Nanobody variants against sporulation protein YqfC

The target is sporulation protein YqfC from Eubacteriales, possibly one domain of it. Its site comprises strand residues and an adjoining loop, with hydrophobic, polar and charged side chains. All structures and binding effects described here are computed, not measured.

Target sequence: MKKNKTKNILIKSIKKGLTEGIELPNEIVLNIPLITIIGKNKIVIENFKNIVQYSNENIKVNTSCGIFEIVGKSLFLKELNKNKILIKGILKQFEFM

Starting nanobody: QVQLVESGGGLVQAGGSLRLSCAASGSISSLAQMGWYRQAPGKERELVAAINLRNGHTYYADSVKGRFTISRDNAKNTVYLQMNSLKPEDTAVYYCAAFSLLDNELYWGQGTQVTVSS

Predicted complex (target, then binder):
């Protein structure tokens, strides 16, 4: 039930953005994970669902686009709130599973 | 649910030492990481030190490497921060934090003030 209402709101928001010449609405952006890698030692993940695996070498994060895997060394969780995960360490590989 | 209680803060002269303690209680078997954050007035909270509770690996911020040591007791329910060679810039409220993988949450203590005078 909420899925159908959310989809209709999203379609209306896209149409409004196109007719007014403004950027796409935040609802589209907020459903998609935003992953920012800074250098080789910091990664920020926004719009995630939850962390499903956590170690110093492997971290897996559930998102709307699938499970995002981080492989590295000395990975530590630096920040976690409802909007953001920040991980520091030596980043080696990333992939959607 | 996890509760964290910090102790050991206080006033100390520059060059001095303090030892912070953080006792965890509740559903502590699911904790993956514990650590210490600090926040000075007008600044963002920063991770100072962390320890992986499964294997004992540690992290230190560059500003405290060689001066601060994080450790845990054998029961794994208390972590310590030994702070040596303290500087006025170490002045902050220090917060214990614990990450629970099962709860997918970072739990916070109430904070303990550390003040380093010149």
């Amino acid at each position: 039930m909420k899925k159908n209402k959310t989809k209709n709101i999203l379609i209306k928001s896209i149409k409004k953005g196109l007719t007014e010449g403004i950027e796409l609405p935040n609802e589209i952006v907020l459903n998609i994970p935003l992953i920012t890698i800074i250098g080789k030692n910091k990664i920020v993940i926004e719009n995630f669902k939850n962390i499903v695996q956590y170690s110093n070498e492997n971290i897996k994060v559930n998102t709307s686009c699938g499970i995002f895997e981080i492989v590295g060394k000395s990975l530590f969780l630096k920040e976690l709130n409802k909007n953001k995960i920040l991980i520091k360490g030596i980043l080696k590989q990333f992939e959607f599973m | 649910q996890v509760q964290l209680v910090e102790s050991g803060g206080g006033l100390v002269q520059a060059g001095g030492s303090l030892r912070l303690s953080c006792a965890a209680s509740g559903s502590i078997s699911s904790l993956a990481q514990m650590g210490w954050y600090r926040q000075a007035p007008g600044k963002e909270r920063e991770l100072v030190a962390a320890i992986n509770l499964r294997n004992g690996h540690t992290y230190y911020a560059d500003s405290v490497k060689g001066r601060f040591t994080i450790s845990r007791d054998n029961a794994k329910n208390t972590v310590y921060l030994q702070m040596n060679s303290l500087k006025p810039e170490d002045t902050a409220v220090y917060y214990c934090a614990a990450f629970s993988l099962l709860d997918n949450e970072l739990y916070w203590g109430q904070g303990t003030q550390v003040t380093v005078s010149s």

Numbering is sequential along each chain, not by an antibody scheme. Initially, the binder's CDR3 covers target Asn50, Ile51, Tyr54, Leu77 and Leu80, and CDR1 meets Tyr54 and the Leu77 backbone. CDR2 faces target Asn56 and Phe76, while framework Tyr37 and Leu47 hold target Lys78. Every replacement is in the binder, and each variant is built on and compared with the reference, the best design so far.

Variant 1. With H57V in CDR2 and F99L in CDR3, predicted binding is much weaker, and no reliable pose emerges. In the reference, His57 only grazes the target, whereas Phe99 packs against target Ile51, Tyr54, Leu77 and Leu80. Leucine may be too small for this hydrophobic patch, although the two replacements cannot be separated.

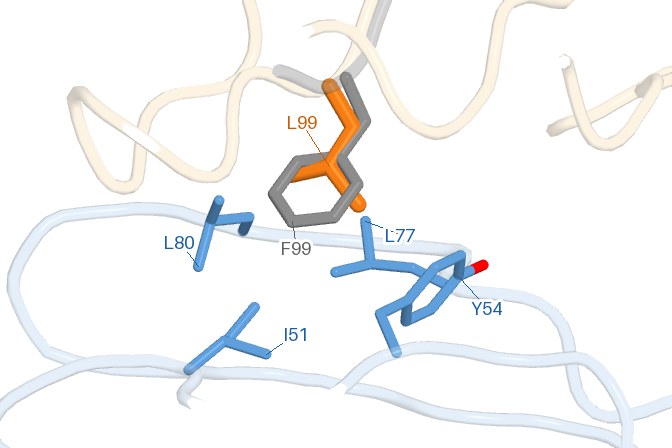
F99L beside target Ile51, Tyr54, Leu77 and Leu80, with the old side chain gray, the new one orange and target residues blue. In every panel, a dashed line is a polar contact in that particular model; the text goes by what most predictions agree on, which may be fewer bonds.

Variant 2. A50S in CDR2 together with F99W reduces predicted binding. The nanobody adopts a different pose, in which Ser50 lacks alanine's packing on target Phe76, and Trp99 keeps target Tyr54 and Leu77 but loses Ile51 and Leu80. The larger ring or the added hydroxyl may fit the original arrangement poorly.

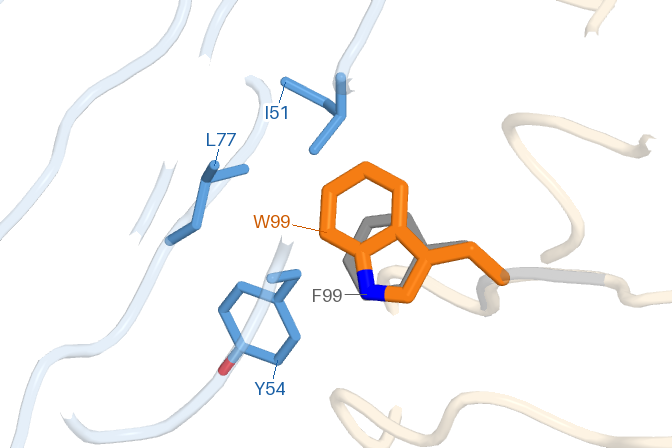
F99W with target Ile51, Tyr54 and Leu77, the old binder laid onto the new pose.

Variant 3. The CDR2 pair I51F and N55R ranks lower. Binder position 51 hardly reaches target Phe76 with either side chain. Arg55 trades asparagine's hydrogen bond to target Asn56 for a salt bridge with target Glu57, and packing increases elsewhere. These contacts do not explain the decline.

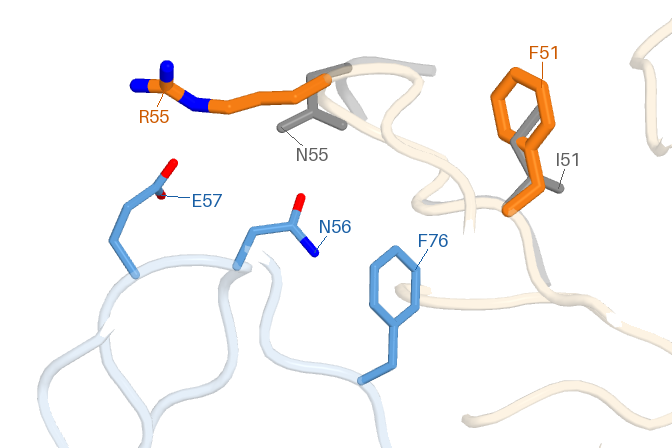
N55R and I51F near target Asn56, Glu57 and Phe76.

Variant 4. Carrying N52K in CDR2 and N104Q in CDR3, this variant is expected to be a stronger binder and becomes the reference. Lys52 retains a hydrogen bond to target Asn56, and its longer chain packs on target Tyr54 and Phe76 and bonds to the Leu75 backbone. Gln104, like asparagine, packs on target Asn50 and Ile51 and bonds to the Ile51 backbone. Binder Asn55 loses its bond to Asn56, while His57 moves against that residue. Either replacement could supply the gain.

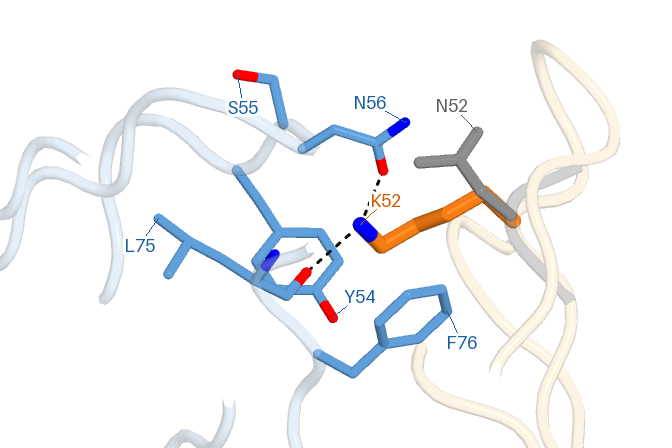
N52K among target Tyr54, Ser55, Asn56, Leu75 and Phe76.

Variant 5. The modelled interaction gets far weaker with Y59S in CDR2 and E105D in CDR3. Tyr59 in the reference packs on target Phe76 and hydrogen-bonds to target Lys88; the short serine keeps only the packing. Binder Tyr37 also stops packing on target Lys78. Position 105 merely brushes target Leu80 in either form, making the lost tyrosine the likelier cause.

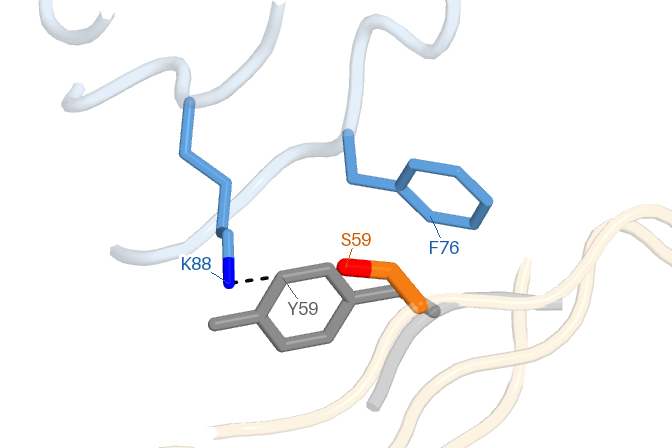
Y59S beside target Phe76 and Lys88.

Variant 6. K52N with H57F ranks far lower. Asn52 gives up lysine's packing and hydrogen bonds and scarcely meets the target. Phe57 still lies against target Asn56, but its nonpolar ring cannot make the hydrogen bond that histidine makes there. Binder Asn55 regains its bond to Asn56, apparently without compensating.

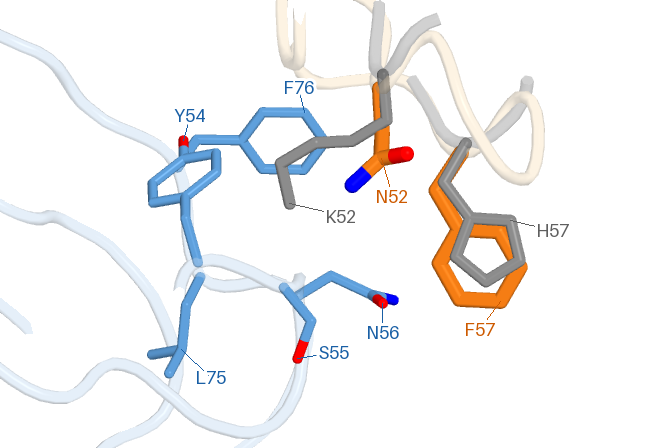
K52N and H57F near target Tyr54, Ser55, Asn56, Leu75 and Phe76.

Variant 7. Predicted binding is greatly reduced by H57K and Y59N, and the variant cannot be placed with confidence. Both replacements remove rings that combine packing with hydrogen bonding: His57 at target Asn56, and Tyr59 at target Phe76 and Lys88. Flexible lysine and short asparagine may be unable to do both jobs.

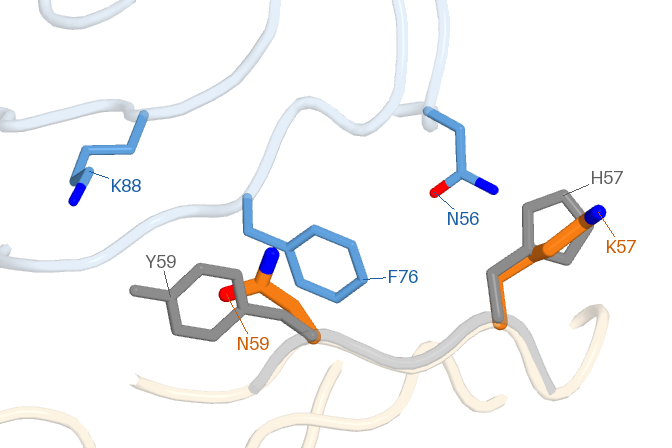
H57K and Y59N with target Asn56, Phe76 and Lys88.

Variant 8. A50I plus L106W in CDR3 gives a much weaker predicted binder, with no dependable pose. Ala50 sits against target Phe76 in the reference, and Leu106 now only skims target Leu80. Both replacements add bulk, so crowding is plausible at either position.

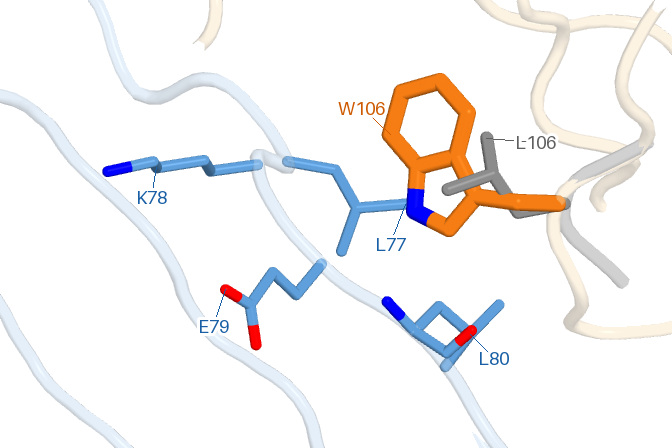
L106W near target Leu77, Lys78, Glu79 and Leu80, laid onto the reference pose.

Variant 9. With A32V in CDR1 and L101E in CDR3, the modelled interaction weakens sharply. Val32 packs on target Tyr54 as alanine does. Glu101, however, loses leucine's packing on target Ile51 and Tyr54, and binder Gln104 no longer packs on target Asn50. A carboxylate probably suits this hydrophobic surface poorly, though valine may contribute.

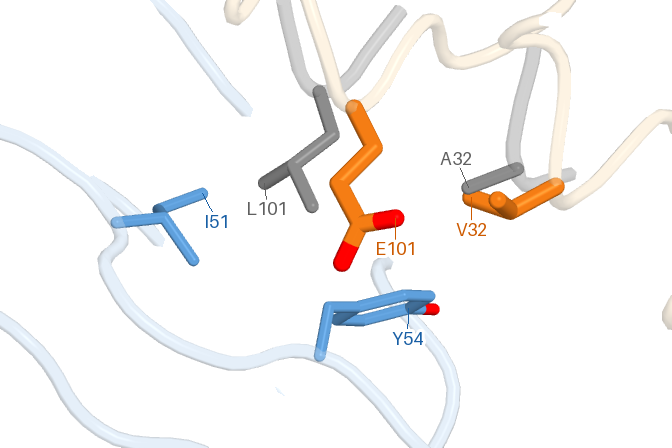
L101E and A32V beside target Ile51 and Tyr54.

Variant 10. F99M combined with E105D ranks far below the reference and yields no trustworthy pose. Methionine is hydrophobic but lacks the flat, rigid ring that spans target Ile51, Tyr54, Leu77 and Leu80. Glu105 makes little contact, yet E105D also appears in variant 5, so a cost of its own remains possible.

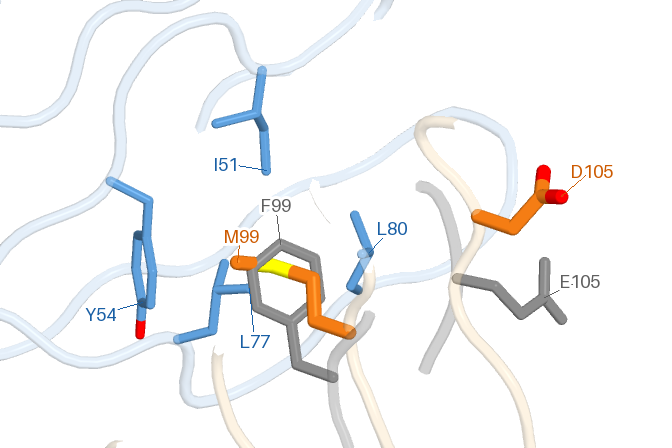
F99M and E105D with target Ile51, Tyr54, Leu77 and Leu80.

Variant 11. For F99K and L101I, predicted binding is far weaker and the pose is uncertain. Lysine would bring a charge into the hydrophobic patch that Phe99 covers. Isoleucine branches closer to the backbone than leucine, which could also disturb packing on target Ile51 and Tyr54.

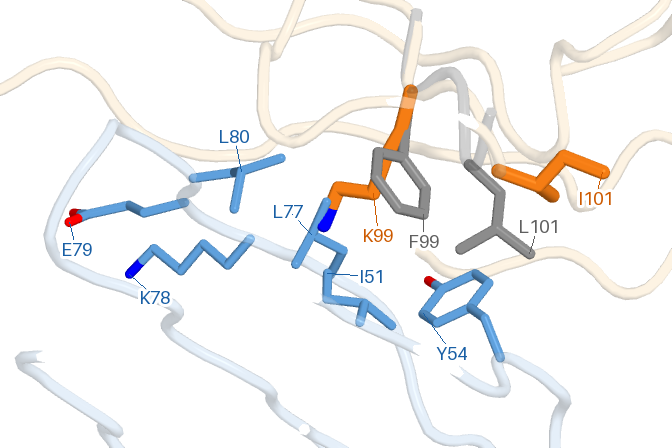
F99K and L101I near target Ile51, Tyr54, Leu77, Lys78, Glu79 and Leu80, laid onto the reference pose.

Variant 12. Y59H with F99L is expected to be a much weaker binder, again without a credible pose. Histidine may be too short to bridge target Phe76 and Lys88 as tyrosine does. F99L has now accompanied a large decline with two different partners, suggesting that the target's hydrophobic patch prefers phenylalanine's shape.

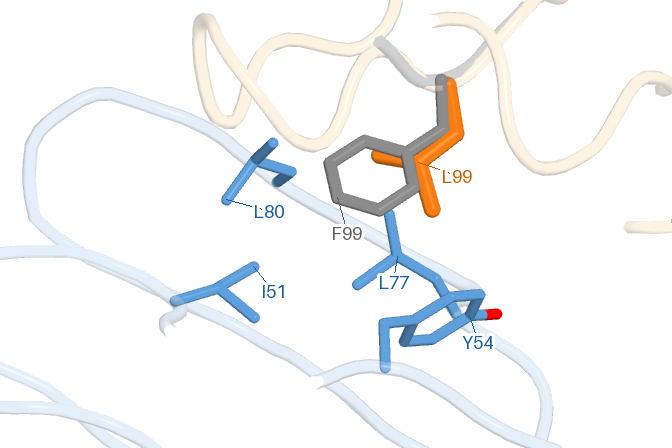
F99L among target Ile51, Tyr54, Leu77 and Leu80, laid onto the reference pose.

Variant 13. With K52N and N55S, predicted binding is improved, and this variant becomes the reference. Asn52 packs on target Asn56 without lysine's wider contacts. Ser55 hydrogen-bonds to Asn56, which Asn55 was hardly reaching, and binder Gln33 gains packing on target Leu77. Lys52 is therefore dispensable. The contrast with variant 6, which shares K52N, suggests that Ser55, the retained His57, or both suit this polar loop.

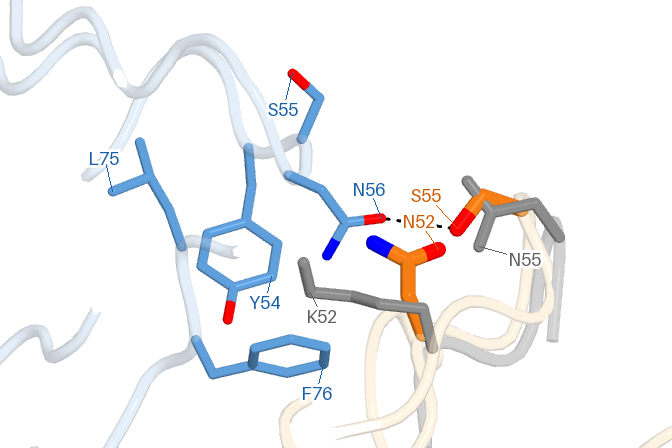
K52N and N55S near target Tyr54, Ser55, Asn56, Leu75 and Phe76.

Variant 14. Q33Y in CDR1 and S55G make the modelled interaction far weaker, leaving no reliable placement. Gln33 packs on target Tyr54 and Leu77 and hydrogen-bonds to Tyr54 and the Leu77 backbone, an arrangement that bulky tyrosine is unlikely to reproduce. Glycine also removes the serine hydroxyl next to target Asn56.

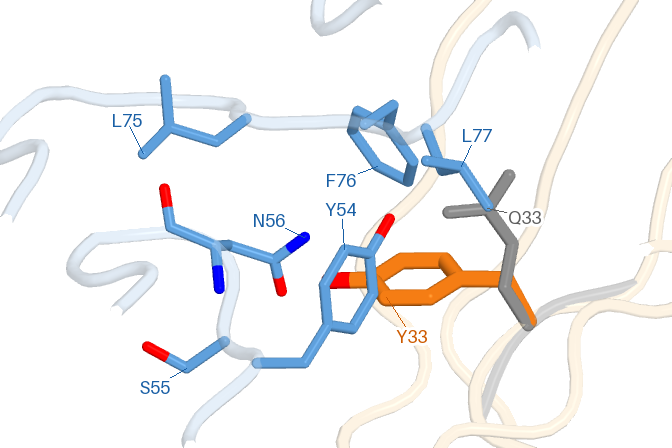
Q33Y with target Tyr54, Ser55, Asn56, Leu75, Phe76 and Leu77, laid onto the reference pose.

Variant 15. A32V with N52L ranks lower. Val32 again preserves packing on target Tyr54. Leu52 extends its packing from target Asn56 to Tyr54 and Phe76, but binder Ser55 loses its hydrogen bond to Asn56. The extra nonpolar contact may not repay that loss, or valine may carry a cost that the contacts do not show.

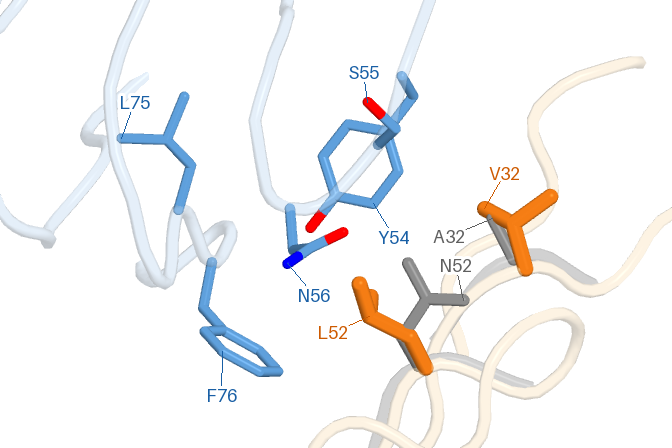
N52L and A32V near target Tyr54, Ser55, Asn56, Leu75 and Phe76.

Variant 16. Predicted binding is greatly reduced with A50G and L106M, and no convincing pose results. Glycine removes the methyl group resting on target Phe76 and may loosen the backbone. Leu106 only grazes target Lys78 and Leu80, so position 50 is the more evident suspect, though it is not isolated.

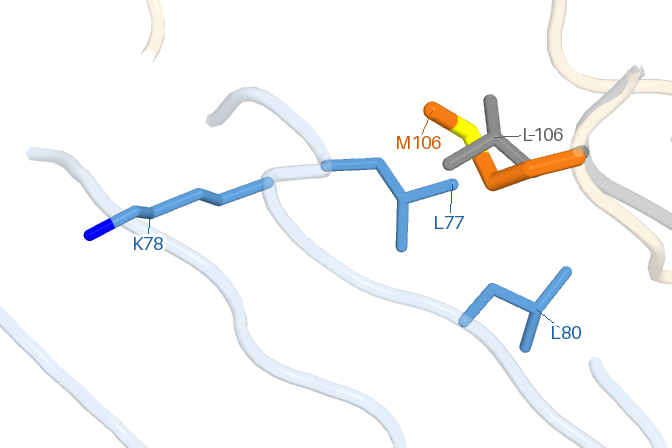
L106M beside target Leu77, Lys78 and Leu80, laid onto the reference pose.

Variant 17. A32S and Y59F produce a far weaker predicted binder whose pose is unresolved. Serine puts a polar group where alanine packs on target Tyr54. Phenylalanine keeps a ring for target Phe76 but lacks the hydroxyl to bond with target Lys88. Either change could be responsible.

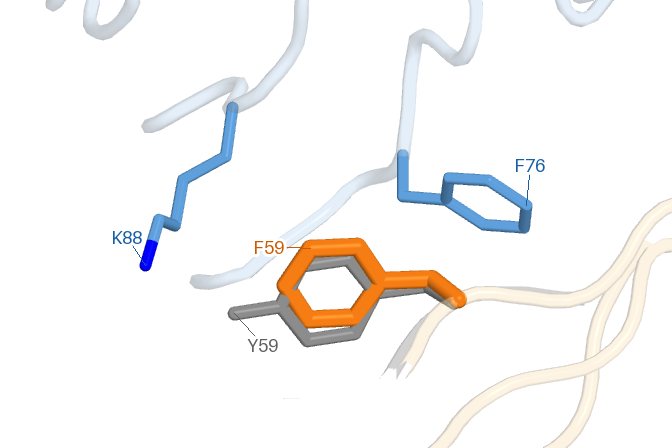
Y59F with target Phe76 and Lys88, laid onto the reference pose.

The best design is variant 13, which ranks far above the start and has a confidently predicted interface. It carries N55S and N104Q, with position 52 back to asparagine; neither replacement is tested alone.

Final nanobody: QVQLVESGGGLVQAGGSLRLSCAASGSISSLAQMGWYRQAPGKERELVAAINLRSGHTYYADSVKGRFTISRDNAKNTVYLQMNSLKPEDTAVYYCAAFSLLDQELYWGQGTQVTVSS

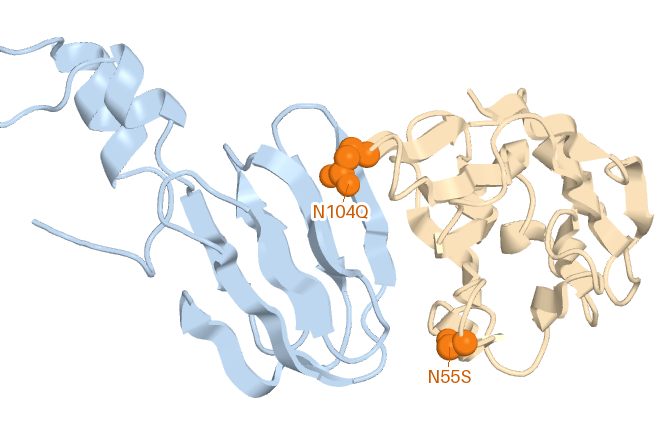
The final complex, with the target pale blue, the binder pale orange and side chains differing from the start as orange spheres.

The predictions favor a binder that covers the target's hydrophobic strand residues with closely fitted side chains: Phe99 across Ile51, Tyr54, Leu77 and Leu80, Leu101 on Ile51 and Tyr54, and small Ala32 and Ala50 against Tyr54 and Phe76, respectively. Around these they favor neutral polar groups: binder Asn52, Ser55 and His57 at target Asn56, Tyr59 linking target Phe76 and Lys88, and Gln33, Tyr37 and Gln104 bonding to the backbone of target Leu77, Lys78 and Ile51, respectively.

They disfavor charge at binder positions 99 and 101, resizing Phe99 or Ala50, bulk at position 33, and loss of tyrosine at 59. Added packing or a new salt bridge does not by itself ensure stronger predicted binding. Because all replacements come in pairs, these preferences are inferences, best supported at positions 99, 59 and 50, where several different replacements all rank lower.